A binder for this site on a polymerase nucleotidyl transferase domain-containing protein from Pseudomonadota faced a problem of mixed chemistry. Across helices, strands and loops, leucines and phenylalanines lay among aspartates, basic residues and a histidine. Covering nonpolar surface releases water favorably, but covering a charge is costly unless a partner replaces the water lost.

Target sequence: MKPSLLLQSRKKEILAVFGKYPLICNPRVFGSVSRGDDTENSDIDLLVDAKTGTTLLDLGGLQEELQKLLGIKVDLLTPDDISAHFRDKVLTEAVAL

Starting antibody Fv: VH: QVQLVQSGGGVVQPGRSLKLSCLASGYTGDNLILNWVKQRPGRGLEWIGRIDMDDGDTHYNQDFKDRFTISRDKSKNTLYLQMNSLRPEDTAVYYCARESYTPIADWGQGTLVTVSS VL: DIQMTQSPSTLSASVGDRVTITCKASENVRHLLSWYQQKPGKAPKLLIYGFYRLQTGVPSRFSGSGSGTDFTLTISSLQPDDFATYYCGQTYSDPVTFGQGTKVEVK

In silico complex, binder last:
Amino acid sequence: MKPSLLLQSRKKEILAVFGKYPLICNPRVFGSVSRGDDTENSDIDLLVDAKTGTTLLDLGGLQEELQKLLGIKVDLLTPDDISAHFRDKVLTEAVAL
Amino acid sequence: QVQLVQSGGGVVQPGRSLKLSCLASGYTGDNLILNWVKQRPGRGLEWIGRIDMDDGDTHYNQDFKDRFTISRDKSKNTLYLQMNSLRPEDTAVYYCARESYTPIADWGQGTLVTVSS
Amino acid sequence: DIQMTQSPSTLSASVGDRVTITCKASENVRHLLSWYQQKPGKAPKLLIYGFYRLQTGVPSRFSGSGSGTDFTLTISSLQPDDFATYYCGQTYSDPVTFGQGTKVEVK
Repeated sequence: MKPSLLLQSRKKEILAVFGKYPLICNPRVFGSVSRGDDTENSDIDLLVDAKTGTTLLDLGGLQEELQKLLGIKVDLLTPDDISAHFRDKVLTEAVAL
Repeated sequence: QVQLVQSGGGVVQPGRSLKLSCLASGYTGDNLILNWVKQRPGRGLEWIGRIDMDDGDTHYNQDFKDRFTISRDKSKNTLYLQMNSLRPEDTAVYYCARESYTPIADWGQGTLVTVSS
Repeated sequence: DIQMTQSPSTLSASVGDRVTITCKASENVRHLLSWYQQKPGKAPKLLIYGFYRLQTGVPSRFSGSGSGTDFTLTISSLQPDDFATYYCGQTYSDPVTFGQGTKVEVK
């Protein structure tokens, strides 16, 4: 199943997982899913904002839980994780969940 | 799985030119960004620049900008490094490497260039 | 340009040792610090990205930590396969820059 279809079909469950992490907010999709050109082999690229107090355990835990839920590799990034070359492109193309 | 296969190296005299190639295969996404990285013998890594294989947009380390040109052939999925007015300090292994959203992740096998009289 | 300074330049260690390598950036690179392993005659191999994120297929004995300008690569129990040169690199700001390397060799 394409990641774009999986995200749409499981959106309620995904948002429930995010609810467990109140300091992590503003979930957005970028990459192939946001452009509508994902394939069955595509990863899910998510962009979030991490409020003050967010730990690496929070970000890692959220990423792992989403990967378990969806059965697909999930890269969970903040703006600070995006390289100089991609930063403007990712921020422009990202679409809210 | 991305594979980067390099070619075009060799021994050349100072002042000559050489063009290196890097063939990308197995890439299934878009936004293929390829980089050139230099490593002199026994030395560290030095970034030359990058190109977006889709639109050809290039960015250079200023140290290389005058003599080195990065280009690509989109139809052949091939990256090039044109090296002009070669000097002995250009003797190095040259890597092509794929940039992901975070770091430079996938590397070619390297191409040795030797600039010697 | 952001300068990346690694310590130590050379480290002698035995199998089973805990190995720690540090990398200091001249400016804040946010999370955009990566660690690479390179063996003689081979291309660099990505170990850690986002300063703490383990690349797929990399053994869990490798870990990364740090913040902003000061970063650490740790090998919790050195294995024979881990004798190599290690580089840090930043992709926060162009030009991309790398540390000068740390050679981990047999004691």

All structures and binding effects described here were predictions from scoring modelled interfaces, not measurements. Residues are numbered sequentially along each chain, not by an antibody scheme, and the binder's are marked VH or VL. Each trial made two mutations in the template, the best design so far, and they were carried forward only if the variant surpassed it.

## Trial 1: VH 33 and 101

VH Ile33Arg with VH Tyr101Phe underperformed the starting design in silico. VH Ile33 had rested against target His85 and Phe86, while VH Tyr101, in CDR-H3, met target Phe30, Phe86 and Val90. The variant could not be placed reliably. A charge beside those rings or the missing hydroxyl may have been responsible.

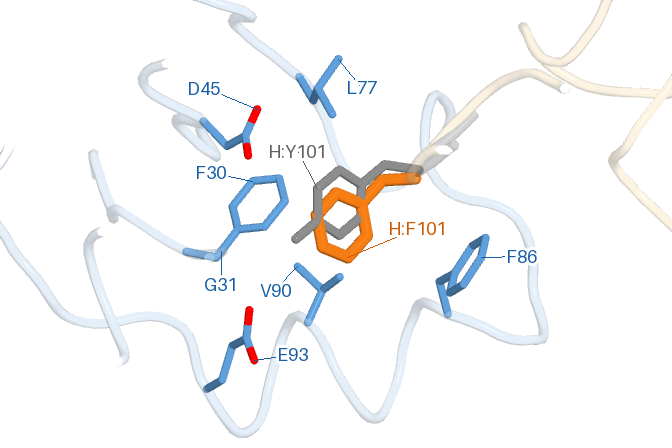
VH Tyr101Phe near target Phe30, Phe86 and Val90, with the old side chain gray, the new one orange and target residues blue, as in every close-up. The close-ups each come from a single predicted structure, whose polar contacts are dashed; the description keeps to bonds found in a majority of the models.

## Trial 2: VH 101 and VL 49

VH Tyr101Asp and VL Tyr49Trp were together inferior by the score, and their binding geometry was uncertain. Framework residue VL Tyr49 had only grazed target Asp75. The likelier liability was exchanging the VH ring for a short carboxylate, which is poorly suited to a nonpolar patch.

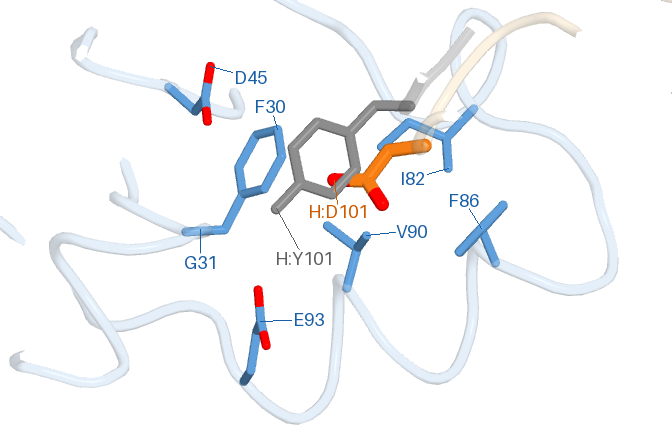
VH Tyr101Asp with target Phe30, Asp45, Phe86 and Val90.

## Trial 3: VH 99 and VL 30

Combining VH Glu99Pro with VL Arg30Glu gave a variant that underperformed severely in silico. VH Glu99 had hydrogen-bonded to target Ser83 and leaned on Phe86, and VL Arg30 had lain against target Asp80. No dependable pose emerged. Proline may have distorted CDR-H3, or the new glutamate may have repelled target Asp80.

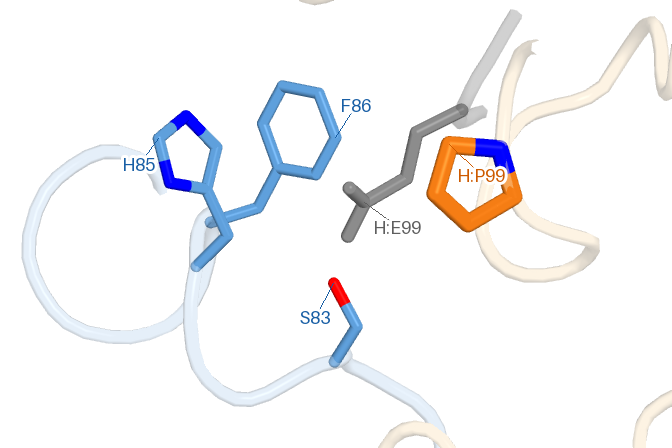
VH Glu99Pro, laid onto the template's pose, with target Ser83, His85 and Phe86.

## Trial 4: VH 31 and VL 51

VH Asn31Tyr plus VL Phe51Arg scored level with the template. The tyrosine traded a hydrogen bond to target Lys89 for one to Glu93 and contact with Phe86, while VH Asp30 gained contacts with target Gly31 and Ser32. The arginine, however, largely gave up the phenylalanine's contact with target Leu56. Gains and losses may have cancelled.

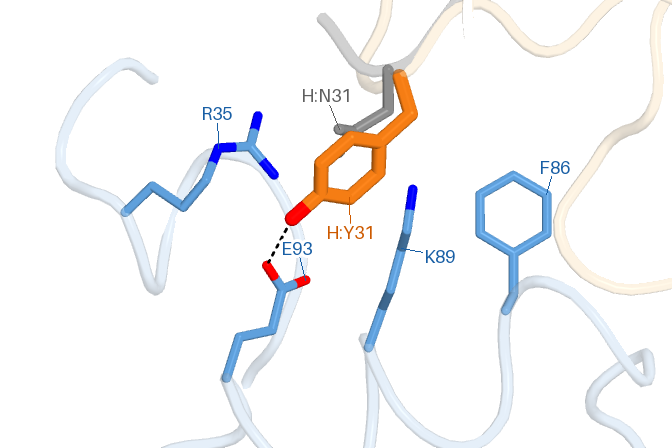
VH Asn31Tyr with target Phe86, Lys89 and Glu93.

## Trial 5: VL 32 and 93

The pair VL Leu32Met and VL Ser93Ala proved inferior by the score. VL Leu32 had fitted along target Asp80 through Ser83, whereas VL Ser93 merely brushed target Ala84. Flexible methionine perhaps filled that space less well than branched leucine, although the model was too uncertain to show it.

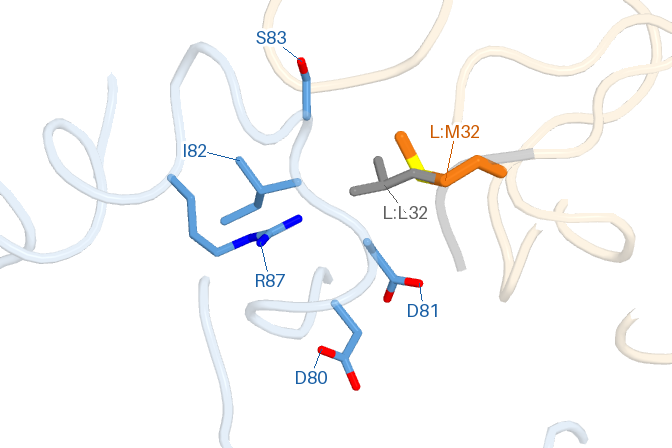
VL Leu32Met with target Asp80, Asp81, Ile82 and Ser83.

## Trial 6: VL 52 and 56

With VL Tyr52Lys and VL Thr56Glu, the design underperformed in silico and lacked a trustworthy pose. VL Tyr52 had covered target Leu56, and VL Thr56 had scarcely reached target Lys73. Lysine plausibly made a poorer neighbor for the leucine than a flat aromatic face.

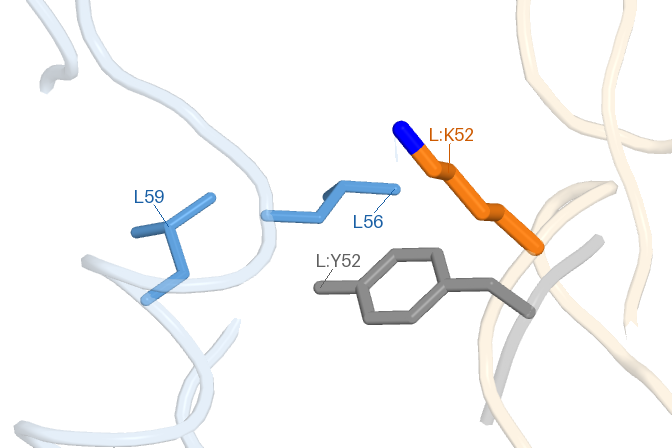
VL Tyr52Lys with target Leu56 and Leu59.

## Trial 7: VH 32 and 50

VH Leu32Tyr together with VH Arg50Tyr outperformed the template in silico. VH Tyr32 lightly touched target Phe86, where leucine had made no steady contact. VH Tyr50 lay against target His85 as arginine had, and VH Glu99 now contacted and hydrogen-bonded to that histidine. A neutral ring may have suited the imidazole better than a cation. Both mutations entered the template.

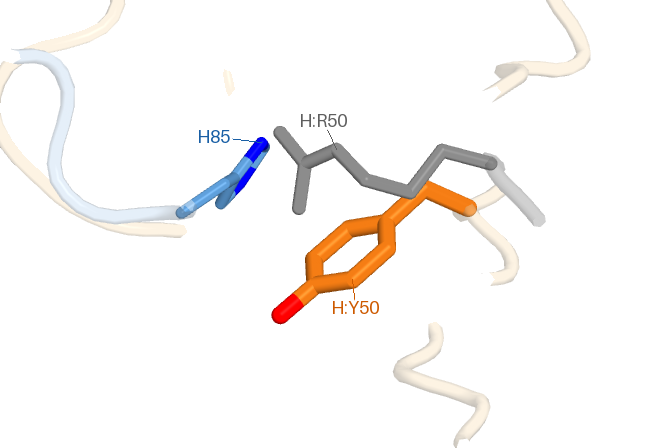
VH Arg50Tyr with target His85.

## Trial 8: VH 99 and VL 32

VH Glu99Asp paired with VL Leu32Phe was far inferior by the score. The glutamate had hydrogen-bonded to target Ser83 and His85, and the leucine had nestled against target Asp81, Ile82 and Ser83. Without a credible pose, a shortened acid could not be distinguished from an oversized ring as the cause.

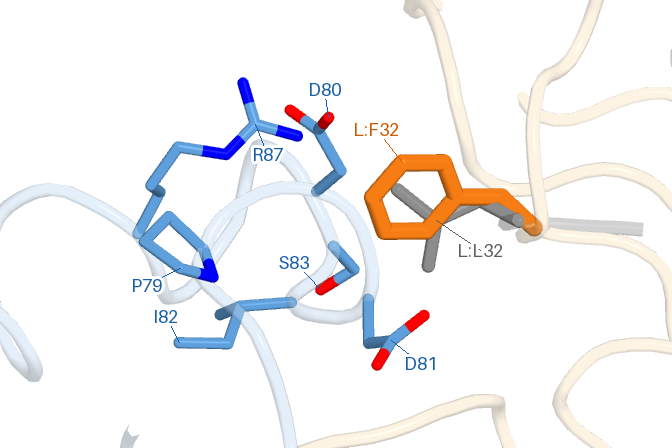
VL Leu32Phe with target Asp81, Ile82 and Ser83.

## Trial 9: VH 50 and VL 92

VH Tyr50Val and VL Tyr92Gln left the score essentially unchanged. Valine still met target His85, suggesting that a ring was not essential there. Glutamine preserved the backbone hydrogen bond to target Arg87 and replaced the tyrosine's packing with a further hydrogen bond. Neither mutation was kept.

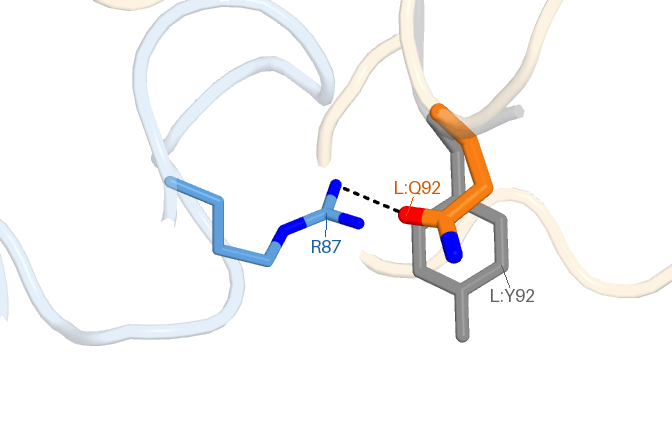
VL Tyr92Gln with target Arg87.

## Trial 10: VH 35 and VL 53

The variant bearing VH Asn35Glu and VL Arg53Phe underperformed in silico. VL Arg53 had formed a salt bridge with target Asp81 and hydrogen bonds to Gln63 and the Leu76 backbone. Phenylalanine, which can do neither, made no steady contact, and VH Thr102 lost target Leu77. VH 35 stayed at the fringe of target His85, so the lost polar network seemed the likelier cause.

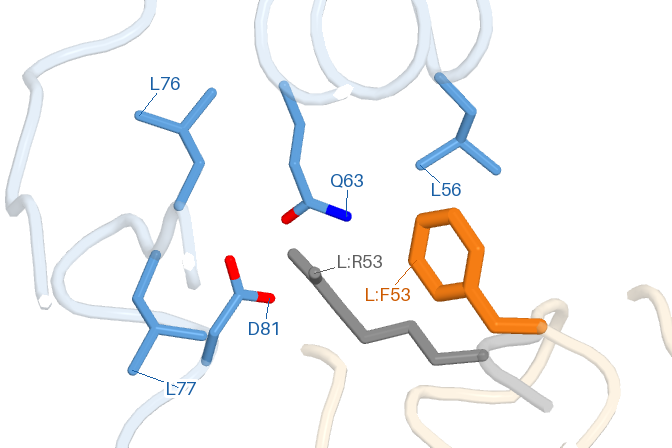
VL Arg53Phe with target Gln63, Leu76 and Asp81.

## Trial 11: VH 99 and VL 92

VH Glu99Asp, this time with VL Tyr92Asn, was superior by the score. Aspartate lost the hydrogen bond to target Ser83 but retained the one to His85. Asparagine added a hydrogen bond to target Arg87, and VH Thr102 exchanged contact with target Leu77 for a bond to the Asp81 backbone. Both mutations were adopted, though their shares of the gain were unresolved. By inference, VL Leu32Phe had been the main burden in trial 8.

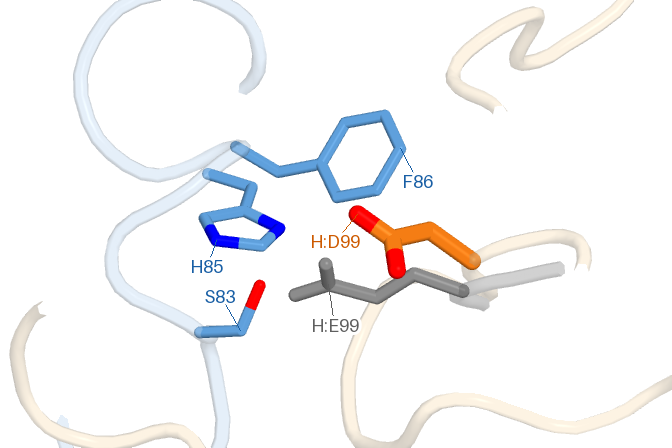
VH Glu99Asp with target Ser83, His85 and Phe86.

## Trial 12: VH 103 and VL 31

A design carrying VH Pro103Ser and VL His31Arg outperformed the template in silico. The histidine had hydrogen-bonded to target Asp81 and, backbone to backbone, to Asp80. Arginine instead formed a salt bridge with target Asp81 and a hydrogen bond to Thr78, plausibly a better match for this acidic stretch. VH 103 made no steady contact in either form but may have altered the loop, since VH Thr102 returned to target Leu77. Both were carried forward.

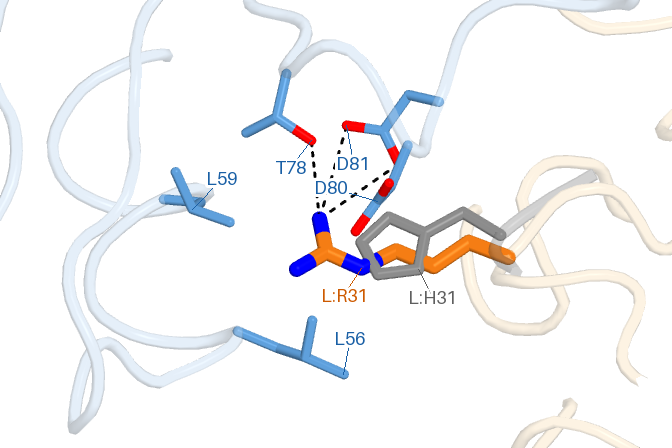
VL His31Arg with target Thr78, Asp80 and Asp81.

## Trial 13: VH 35 and VL 53

VH Asn35Lys with VL Arg53Met was markedly inferior by the score. Methionine only skimmed target Gln63, forfeiting the Asp81 salt bridge and the bond to the Leu76 backbone. The lysine hardly reached target His85, and VH Asp99 lost its packing there. Length without charge apparently could not replace arginine, although both trials at VL 53 also put a charge at VH 35.

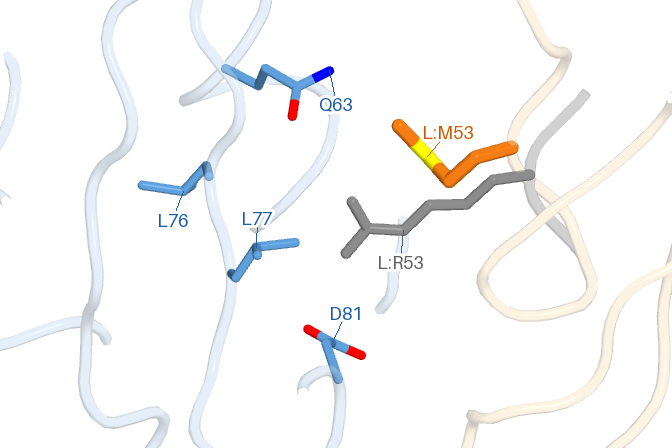
VL Arg53Met with target Gln63, Leu76 and Asp81.

## Trial 14: VH 101 and VL 31

VH Tyr101Lys and the reversion VL Arg31His underperformed in silico. Lysine still reached target Phe30 and Phe86 and bonded to Ser83 through its backbone, but lost Asp45 and Val90. Histidine regained its earlier contacts at the expense of the salt bridge with target Asp81. Either loss could have mattered.

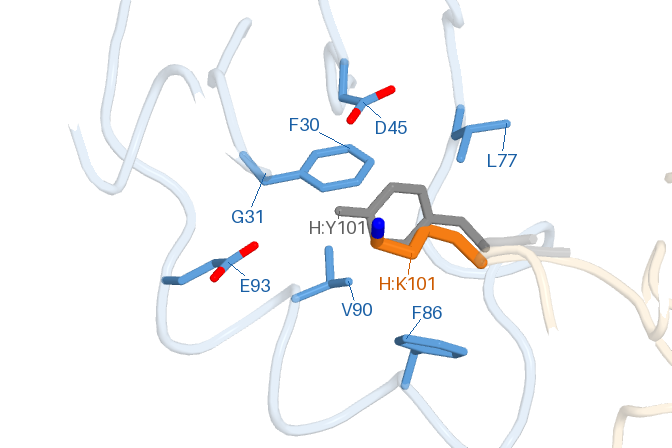
VH Tyr101Lys with target Phe30, Asp45, Phe86 and Val90.

## Trial 15: VH 30 and VL 93

Introducing VH Asp30Asn and VL Ser93Asp made no appreciable difference in silico. The amide removed a like-charge approach to target Asp37 and just reached Arg35, while VL 93 remained marginal to target Ala84. Water may have screened charges at these edges. The template stood.

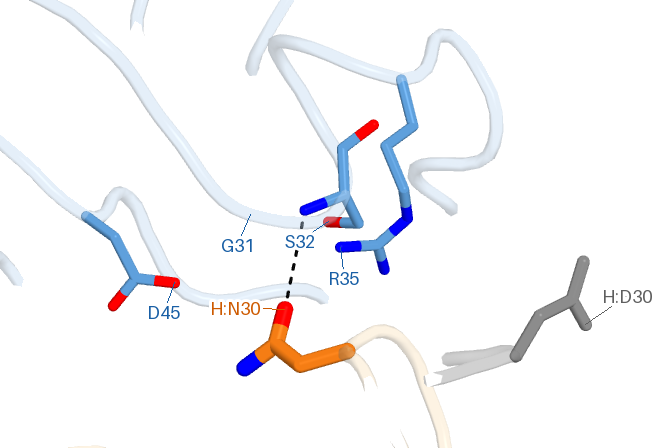
VH Asp30Asn, with the old binder laid onto the new pose, near target Gly31, Ser32 and Arg35.

## Trial 16: VH 50 and 101

By the score, VH Tyr50Met plus VH Tyr101Ser was inferior by a wide margin. Methionine maintained contact with target His85. Serine kept target Phe30 and backbone bonding to Ser83, but no longer reached Asp45, Phe86 or Val90. The vacated nonpolar patch was the probable cause, implying that backbone bonds alone were insufficient.

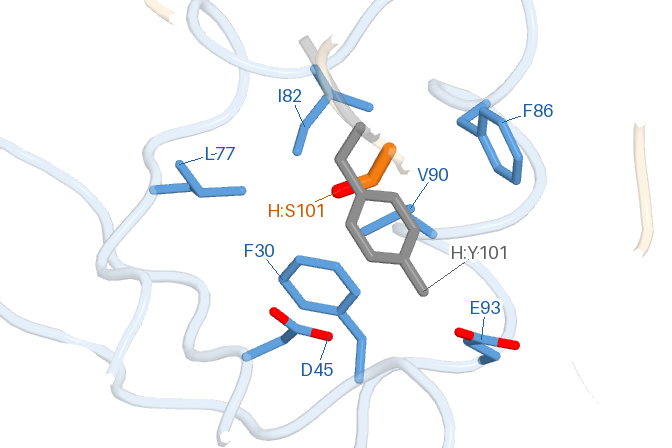
VH Tyr101Ser with target Phe30, Asp45, Phe86 and Val90.

## Trial 17: VH 100 and VL 52

VH Ser100Asp combined with VL Tyr52Ser underperformed in silico. VH 100 remained in glancing contact with target Ser83 and Phe86, though now charged. The small VL serine nearly lost touch with target Leu56, again suggesting that this leucine needed a broad cover.

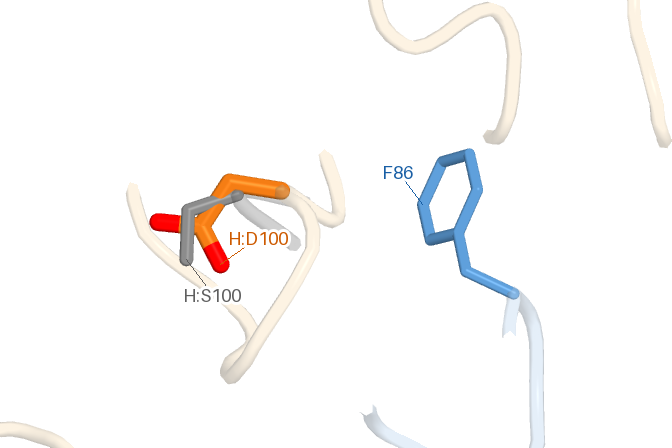
VH Ser100Asp with target Phe86.

## Trial 18: VL 52 and 93

VL Tyr52Phe with VL Ser93Val was on a par with the template by the score and was not adopted. Phenylalanine covered target Leu56 as tyrosine had, and valine only grazed target Ala84. Alongside the lysine and serine variants, this suggested that the ring at VL 52 mattered more than its hydroxyl.

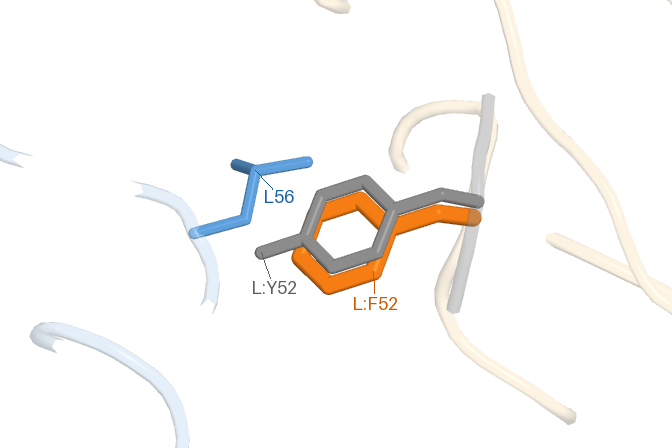
VL Tyr52Phe with target Leu56.

## The final design

The best design, from trial 12, far outperformed the start in silico, though its interface was predicted with only moderate confidence. It carried VH Leu32Tyr, Arg50Tyr, Glu99Asp and Pro103Ser, with VL His31Arg and Tyr92Asn.

Final sequence: VH: QVQLVQSGGGVVQPGRSLKLSCLASGYTGDNYILNWVKQRPGRGLEWIGYIDMDDGDTHYNQDFKDRFTISRDKSKNTLYLQMNSLRPEDTAVYYCARDSYTSIADWGQGTLVTVSS VL: DIQMTQSPSTLSASVGDRVTITCKASENVRRLLSWYQQKPGKAPKLLIYGFYRLQTGVPSRFSGSGSGTDFTLTISSLQPDDFATYYCGQTNSDPVTFGQGTKVEVK

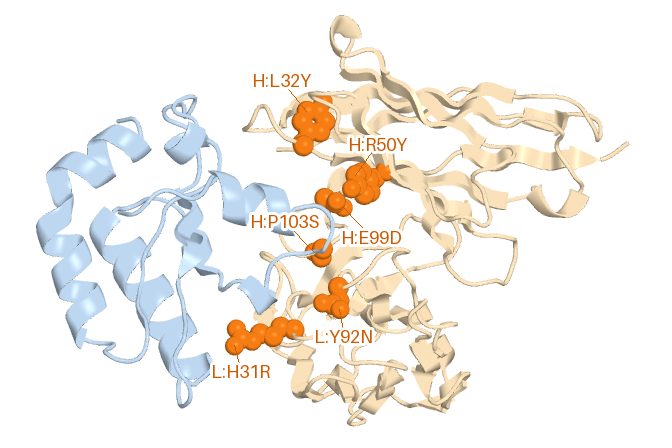
The final complex, with the target pale blue, the binder pale orange and side chains that differ from the start as orange spheres.

## What the target wanted

The predictions favored rings over the nonpolar patches: tyrosine at VH 101 against target Phe30, Phe86 and Val90, and tyrosine or phenylalanine at VL 52 against target Leu56. They favored arginines at VL 31 and 53, both paired with target Asp81, while VL Arg30 paired with Asp80 and VL Leu32 fitted the adjoining loop.

Target His85 was best served by neutral packing from VH 33 and 50, with hydrogen bonds from VH Asp99 and VL Asp94. A small amide at VL 92 suited target Arg87, and VH Asp52 formed a salt bridge with target Lys89. VH 30 and VL 93 appeared tolerant.

Since mutations always came in pairs, individual blame remained an inference. The predictions nonetheless argued against replacing VH Tyr101, putting small or charged residues at VL 52, removing the charge at VL 53, substituting VL Leu32, placing proline at VH 99, or adding charges at VH 33 and 35.